The target was a bacterial antitoxin of the prevent-host-death family, part of a type II toxin-antitoxin system; the sequence used may represent one domain of it.

Target sequence: MDQLEHAARRGQRVALSRRGSEFVVVALRVTAQDRHDVLIGRLPMTGEELTFRLDQIDSFQVVG

Its site combined the N-terminal residues D2 to E5, a strand-and-loop region between V30 and D37, and a stretch running from helical L54 and D55 into the strand D58 to V62. The binder was a nanobody that met this surface with all three CDRs.

Starting design: QVQLVESGGGVVQPGRSLRLSCAASGFNIVIENEGWYRQAPGKQRELVARIKNFSGAINYADSVKGRFTISRDNSKNTMYLQMNSLKPEDTAVYYCAARALYSGSRAKEHWGQGTQVTVSS

Residues were numbered sequentially along each chain, without an antibody numbering scheme. Each effect came from comparing predicted interfaces, so both the structures and the outcomes were computed rather than measured.

Due to N28L, in CDR1, the predicted interaction was reinforced. Binder N28 had rested against target Q3, whereas L28 formed a backbone-to-backbone hydrogen bond with it. In CDR2, binder S55 gained packing against target R35, and the backbone of binder I58 gained a hydrogen bond to that arginine. Since the new bonds used the binder's main chain, I inferred that removing asparagine let the loops settle differently, with no particular need for leucine. N28L became the working design.

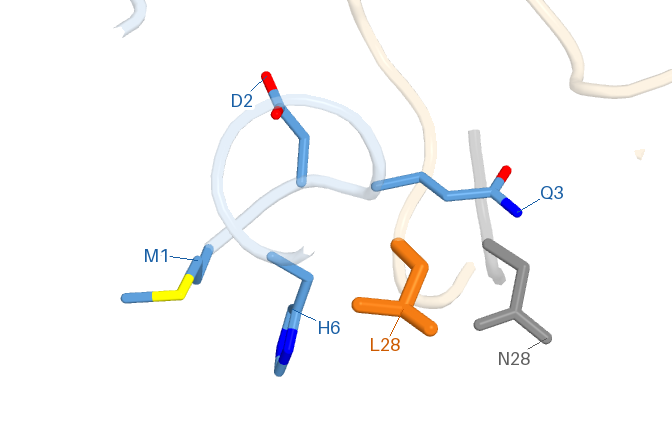
N28L beside target M1, D2, Q3 and H6, with the old side chain in gray, the new one in orange and target residues in blue. Throughout, dashed lines are the polar contacts of just the one model drawn; the description keeps to bonds found in a majority of the models.

The way I saw it, I58L in CDR2 was a non-event for predicted binding. Binder position 58 hydrogen-bonded to target R35 through its backbone both before and after. Exchanging one aliphatic side chain for its isomer apparently mattered little to a main-chain contact. The working design kept I58.

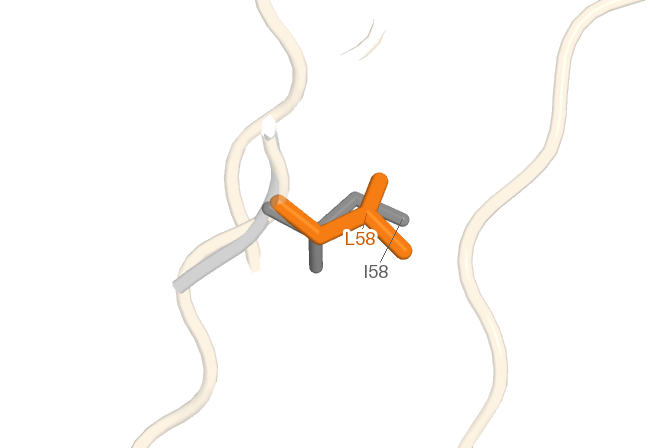
The I58L replacement, with no target residue near enough to be drawn.

Against this target, S103R in CDR3 was computed to be strongly unfavorable. Binder S103 had sat against target F60 and hydrogen-bonded to the backbone of target V62. With arginine, the complex could not be placed reliably, leaving no new contacts to interpret. A short hydroxyl side chain can reach a backbone at close quarters, where a long, charged one probably did not fit. S103 stayed.

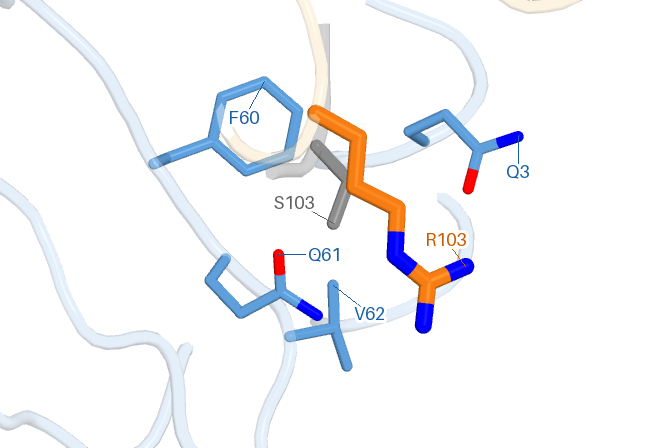
S103R with target Q3, F60, Q61 and V62.

What R99E, in CDR3, did to modelled binding was weaken it severely. Binder R99 had donated hydrogen bonds to the backbone of target L54 and I57, and the variant had no dependable bound arrangement. Backbone carbonyls at the end of a helix suit a positively charged donor. Glutamate offers no such donor, and it may also have been repelled by target D55 and D58. The replacement was dropped.

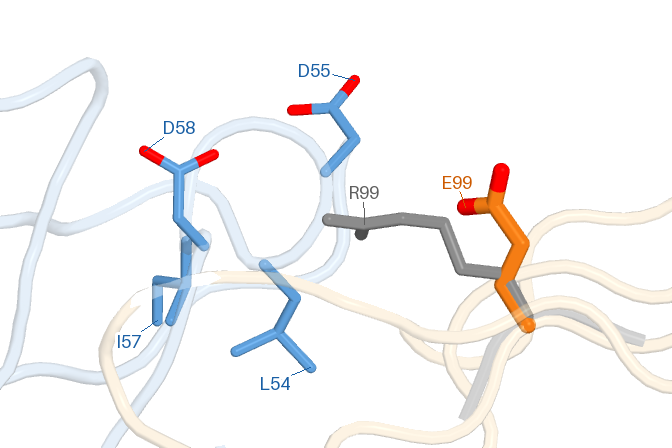
R99E, superimposed on the working design's pose, with target L54, D55, I57 and D58.

The L28K variant showed essentially unchanged binding in the prediction. Lysine made the same main-chain hydrogen bond with target Q3 that leucine had made. That a charged side chain could stand in for a hydrophobic one suggested that this CDR1 position was not acting as a hydrophobic anchor. The working design retained L28.

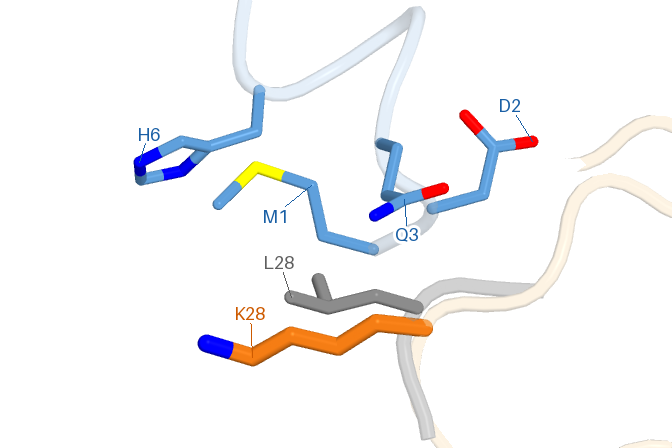
L28K next to target M1, D2, Q3 and H6.

Due to G104Y, in CDR3, the computed interaction was badly undermined. Binder G104 had paired its backbone with that of target F60, bringing the loop directly against the target strand. The tyrosine variant gave no trustworthy pose. Glycine takes up minimal room and permits backbone angles that other residues resist, and either property could have been needed here. G104 was kept.

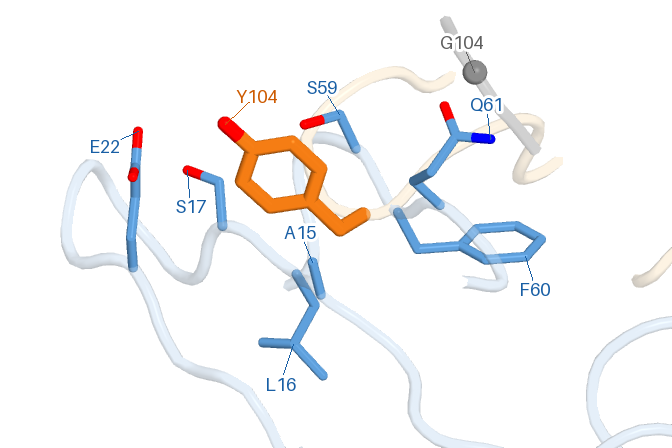
G104Y, overlaid on the working design's pose, among target A15, L16, S17, E22, S59, F60 and Q61.

As I read it, L101T in CDR3 was a large loss for predicted binding. Binder L101 had nestled against target I57 and F60, a hydrophobic patch well matched to leucine. With threonine, the binder's placement became uncertain. A shorter, partly polar side chain would probably have covered that patch poorly, so leucine's reach and nonpolar character both seemed relevant. L101 remained.

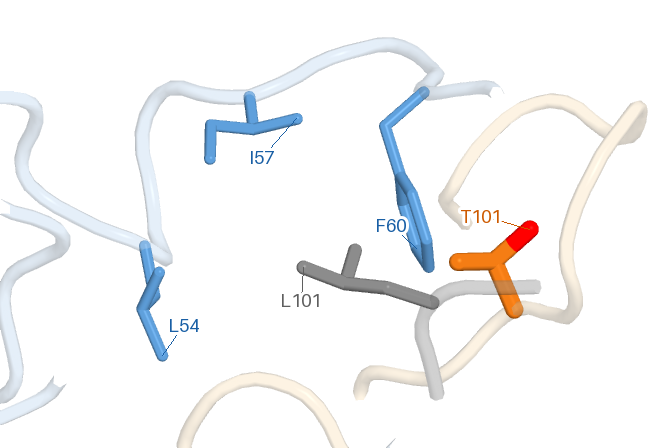
L101T facing target L54, I57 and F60.

For this target, F54Y in CDR2 was predicted to be favorable. Binder F54 had lain against target E5, V30 and D37, with a hydrogen bond from its backbone to D37. Tyrosine preserved all of that, added a hydrogen bond to target D2 and also touched target L54. Elsewhere, the backbone of binder G104 gained a hydrogen bond to target Q61. The likely advantage was that tyrosine kept the aromatic ring while offering a hydroxyl to the acidic edge of the site. The working design became N28L+F54Y.

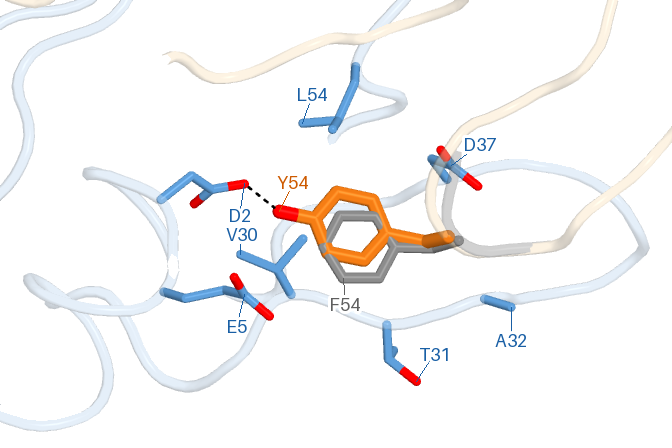
F54Y among target D2, E5, V30, T31, A32, D37 and L54.

What L28T did to predicted binding was leave it about as it was. The backbone hydrogen bond with target Q3 persisted. Leucine, lysine and threonine differ in size, charge and branching, yet they fared alike here, which supported the view that this binder position worked mainly through its main chain. L28T was not carried forward.

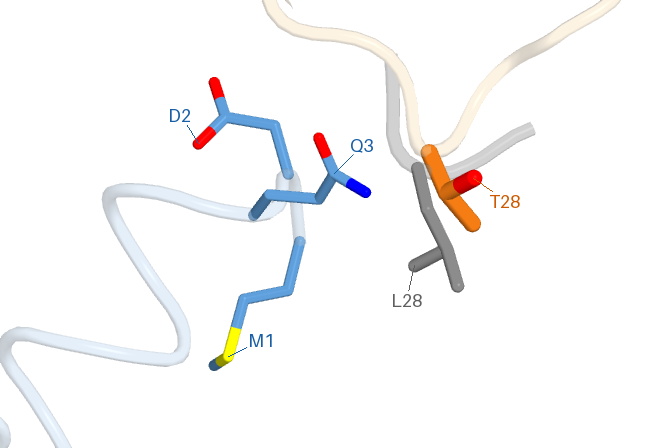
L28T alongside target M1, D2 and Q3.

The E32V variant, altered in CDR1, showed poorer modelled binding. Binder E32 had leaned on target L54 and D55, despite sharing the negative charge of D55. Valine touched the same residues without that charge, and binder K52 gained a hydrogen bond to target H36. These contacts did not explain the loss, and they cautioned against assuming that removing a like-charge pair must help. E32 stayed in the working design.

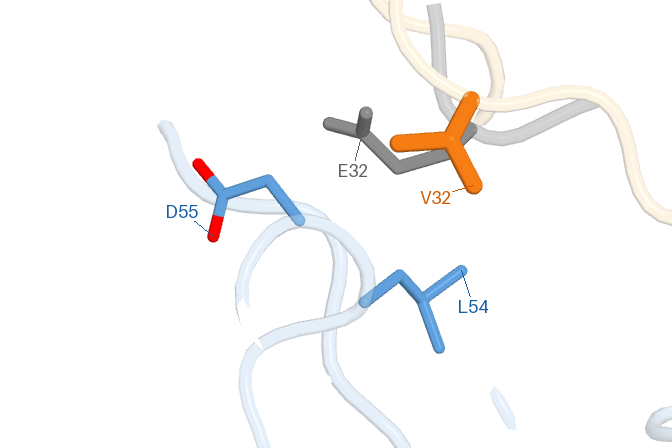
E32V opposite target L54 and D55.

Due to G104F, the predicted interaction was severely undermined. In the working design, the backbone of binder G104 had hydrogen-bonded to target F60 and Q61; with phenylalanine, no reliable complex emerged. The resemblance to G104Y suggested that the difficulty lay in ring bulk or in losing glycine's flexibility, since the outcome was the same without the hydroxyl. Glycine was again retained.

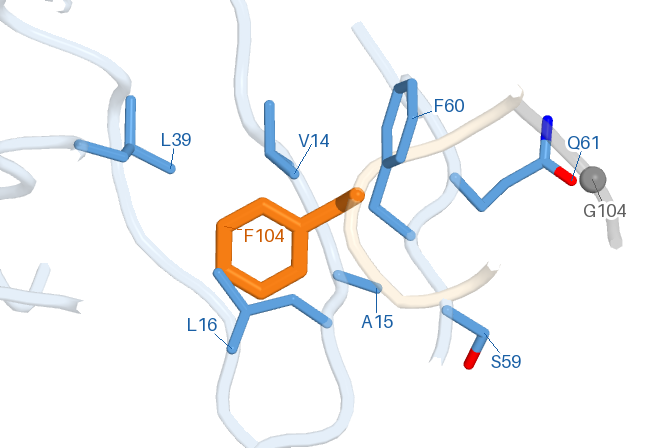
G104F, placed on the working design's pose, with target V14, A15, L16, L39, S59, F60 and Q61.

To my eye, R99I was a heavy loss for computed binding. Isoleucine's side chain could not supply the hydrogen bonds that arginine had made to the backbone of target L54 and I57, and the variant's docking was too uncertain to read. Because a neutral replacement fared badly as well as an acidic one, charge repulsion alone could not account for both. Arginine's length, positive charge or donor groups probably mattered, and R99 was kept.

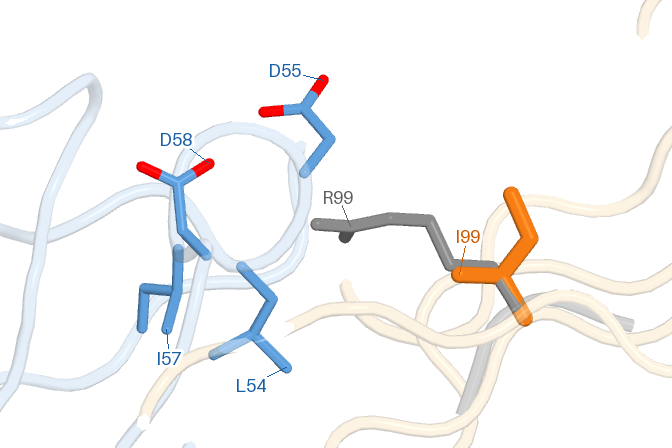
R99I, superimposed on the working design's pose, near target L54, D55, I57 and D58.

Against this target, V30M in CDR1 was modelled as unfavorable. Binder V30 had fitted against target D2, Q3, L4 and F60. Methionine still touched D2 and L4, but exchanged Q3 and F60 for target V30 and L54, and binder L28 lost its backbone bond with target Q3. I inferred that the longer side chain reached into a different part of the site and disturbed a fit that suited compact valine. The replacement was set aside.

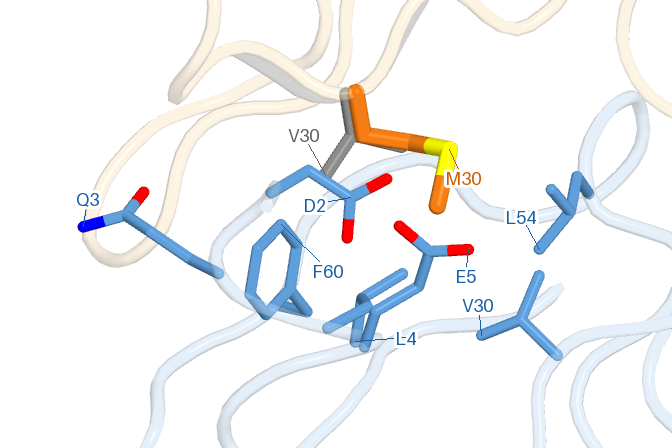
Binder V30M amid target D2, Q3, L4, E5, V30, L54 and F60.

What S103R did to predicted binding, this time on the N28L+F54Y background, was weaken it sharply. Binder S103 had contacted target F60, bonded to the backbone of target V62 and used its own backbone to bond with target Q3. Arginine again left the complex without a credible arrangement, so F54Y did not rescue what was probably a problem of space. The working design kept serine.

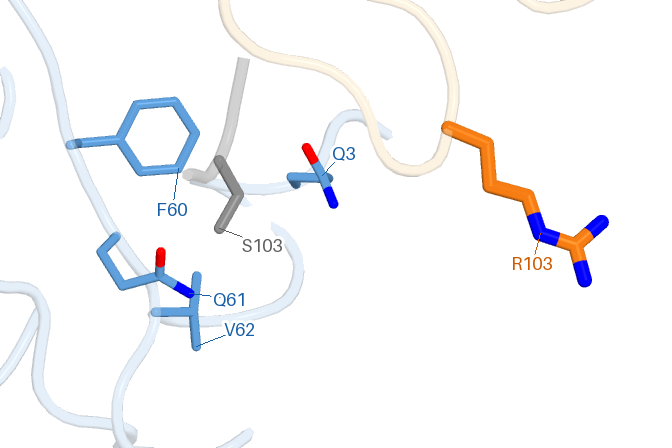
S103R, overlaid on the working design's pose, beside target Q3, F60, Q61 and V62.

The I29G variant, altered in CDR1, showed far better binding in the prediction. Binder I29 had only grazed target D2, and glycine did the same. The changes lay next door: binder F27 came to rest on target Q3, while binder L28 lost its backbone bond to that residue, which was evidently dispensable here. These contacts alone did not account for so large a gain. Possibly glycine relieved strain or allowed a loop shape that branched isoleucine had resisted. The working design became N28L+I29G+F54Y.

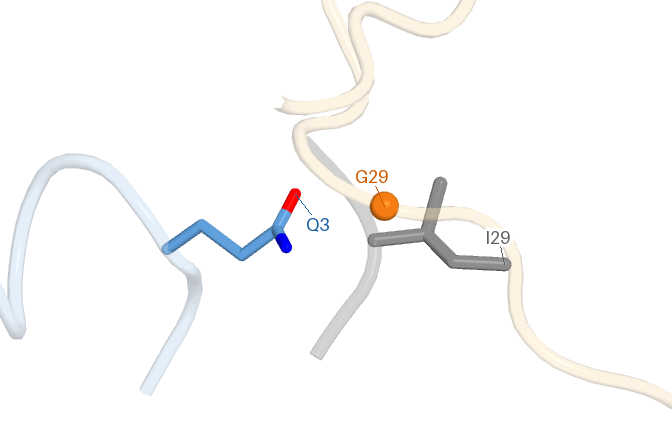
I29G with target Q3.

With A107P, in CDR3, the computed interaction was largely undisturbed. Binder A107 had shared a backbone hydrogen bond with target D58, whereas proline, which lacks an amide hydrogen, simply lay against D58. Binder R99 also lost its bonds to the backbone of target L54 and I57. Proline's packing or rigidity may have compensated, or R99 may have contributed more than those bonds alone; the contacts did not settle which. A107 was retained.

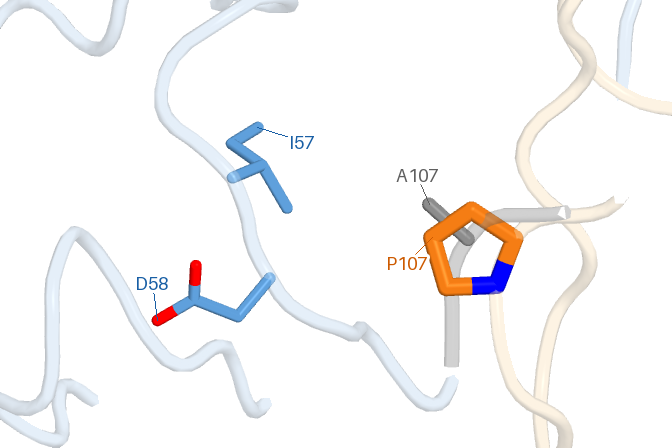
A107P next to target I57 and D58.

The best design overall was N28L+I29G+F54Y. Its predicted binding was far better than that of the starting design, and its interface was modelled with confidence.

Final design: QVQLVESGGGVVQPGRSLRLSCAASGFLGVIENEGWYRQAPGKQRELVARIKNYSGAINYADSVKGRFTISRDNSKNTMYLQMNSLKPEDTAVYYCAARALYSGSRAKEHWGQGTQVTVSS

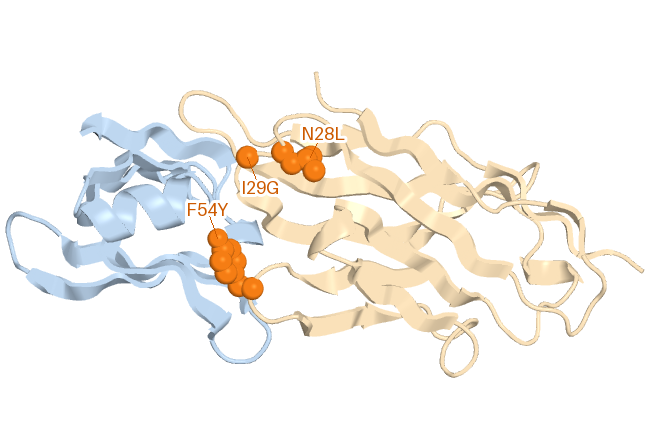
The whole final complex, with the target in pale blue, the binder in pale orange and the N28L, I29G and F54Y replacements as orange spheres.

Taken together, the predictions favored a CDR3 lying close along target L54 to V62. That meant arginine at binder position 99 facing the target backbone, leucine at 101 on the hydrophobic patch of target L54, I57 and F60, a small hydrogen-bonding serine at 103, and glycine at 104 against the strand. In CDR2 they favored tyrosine at 54, which in the final design both packed into the site and hydrogen-bonded to target D2 and E5. Around it, binder K52 formed a salt bridge with target D55, and binder N53 and S55 bonded to target D37, although these positions were never varied. In CDR1 they favored glycine at 29, compact valine at 30 and glutamate at 32.

The predictions were tolerant where the binder used mainly its backbone, accepting leucine, lysine or threonine at 28, isoleucine or leucine at 58, and alanine or proline at 107. Position 104 was the exception, where aromatic rings were strongly disfavored. The other replacements they weighed against most heavily were glutamate or isoleucine at 99, threonine at 101 and arginine at 103, followed by methionine at 30 and valine at 32.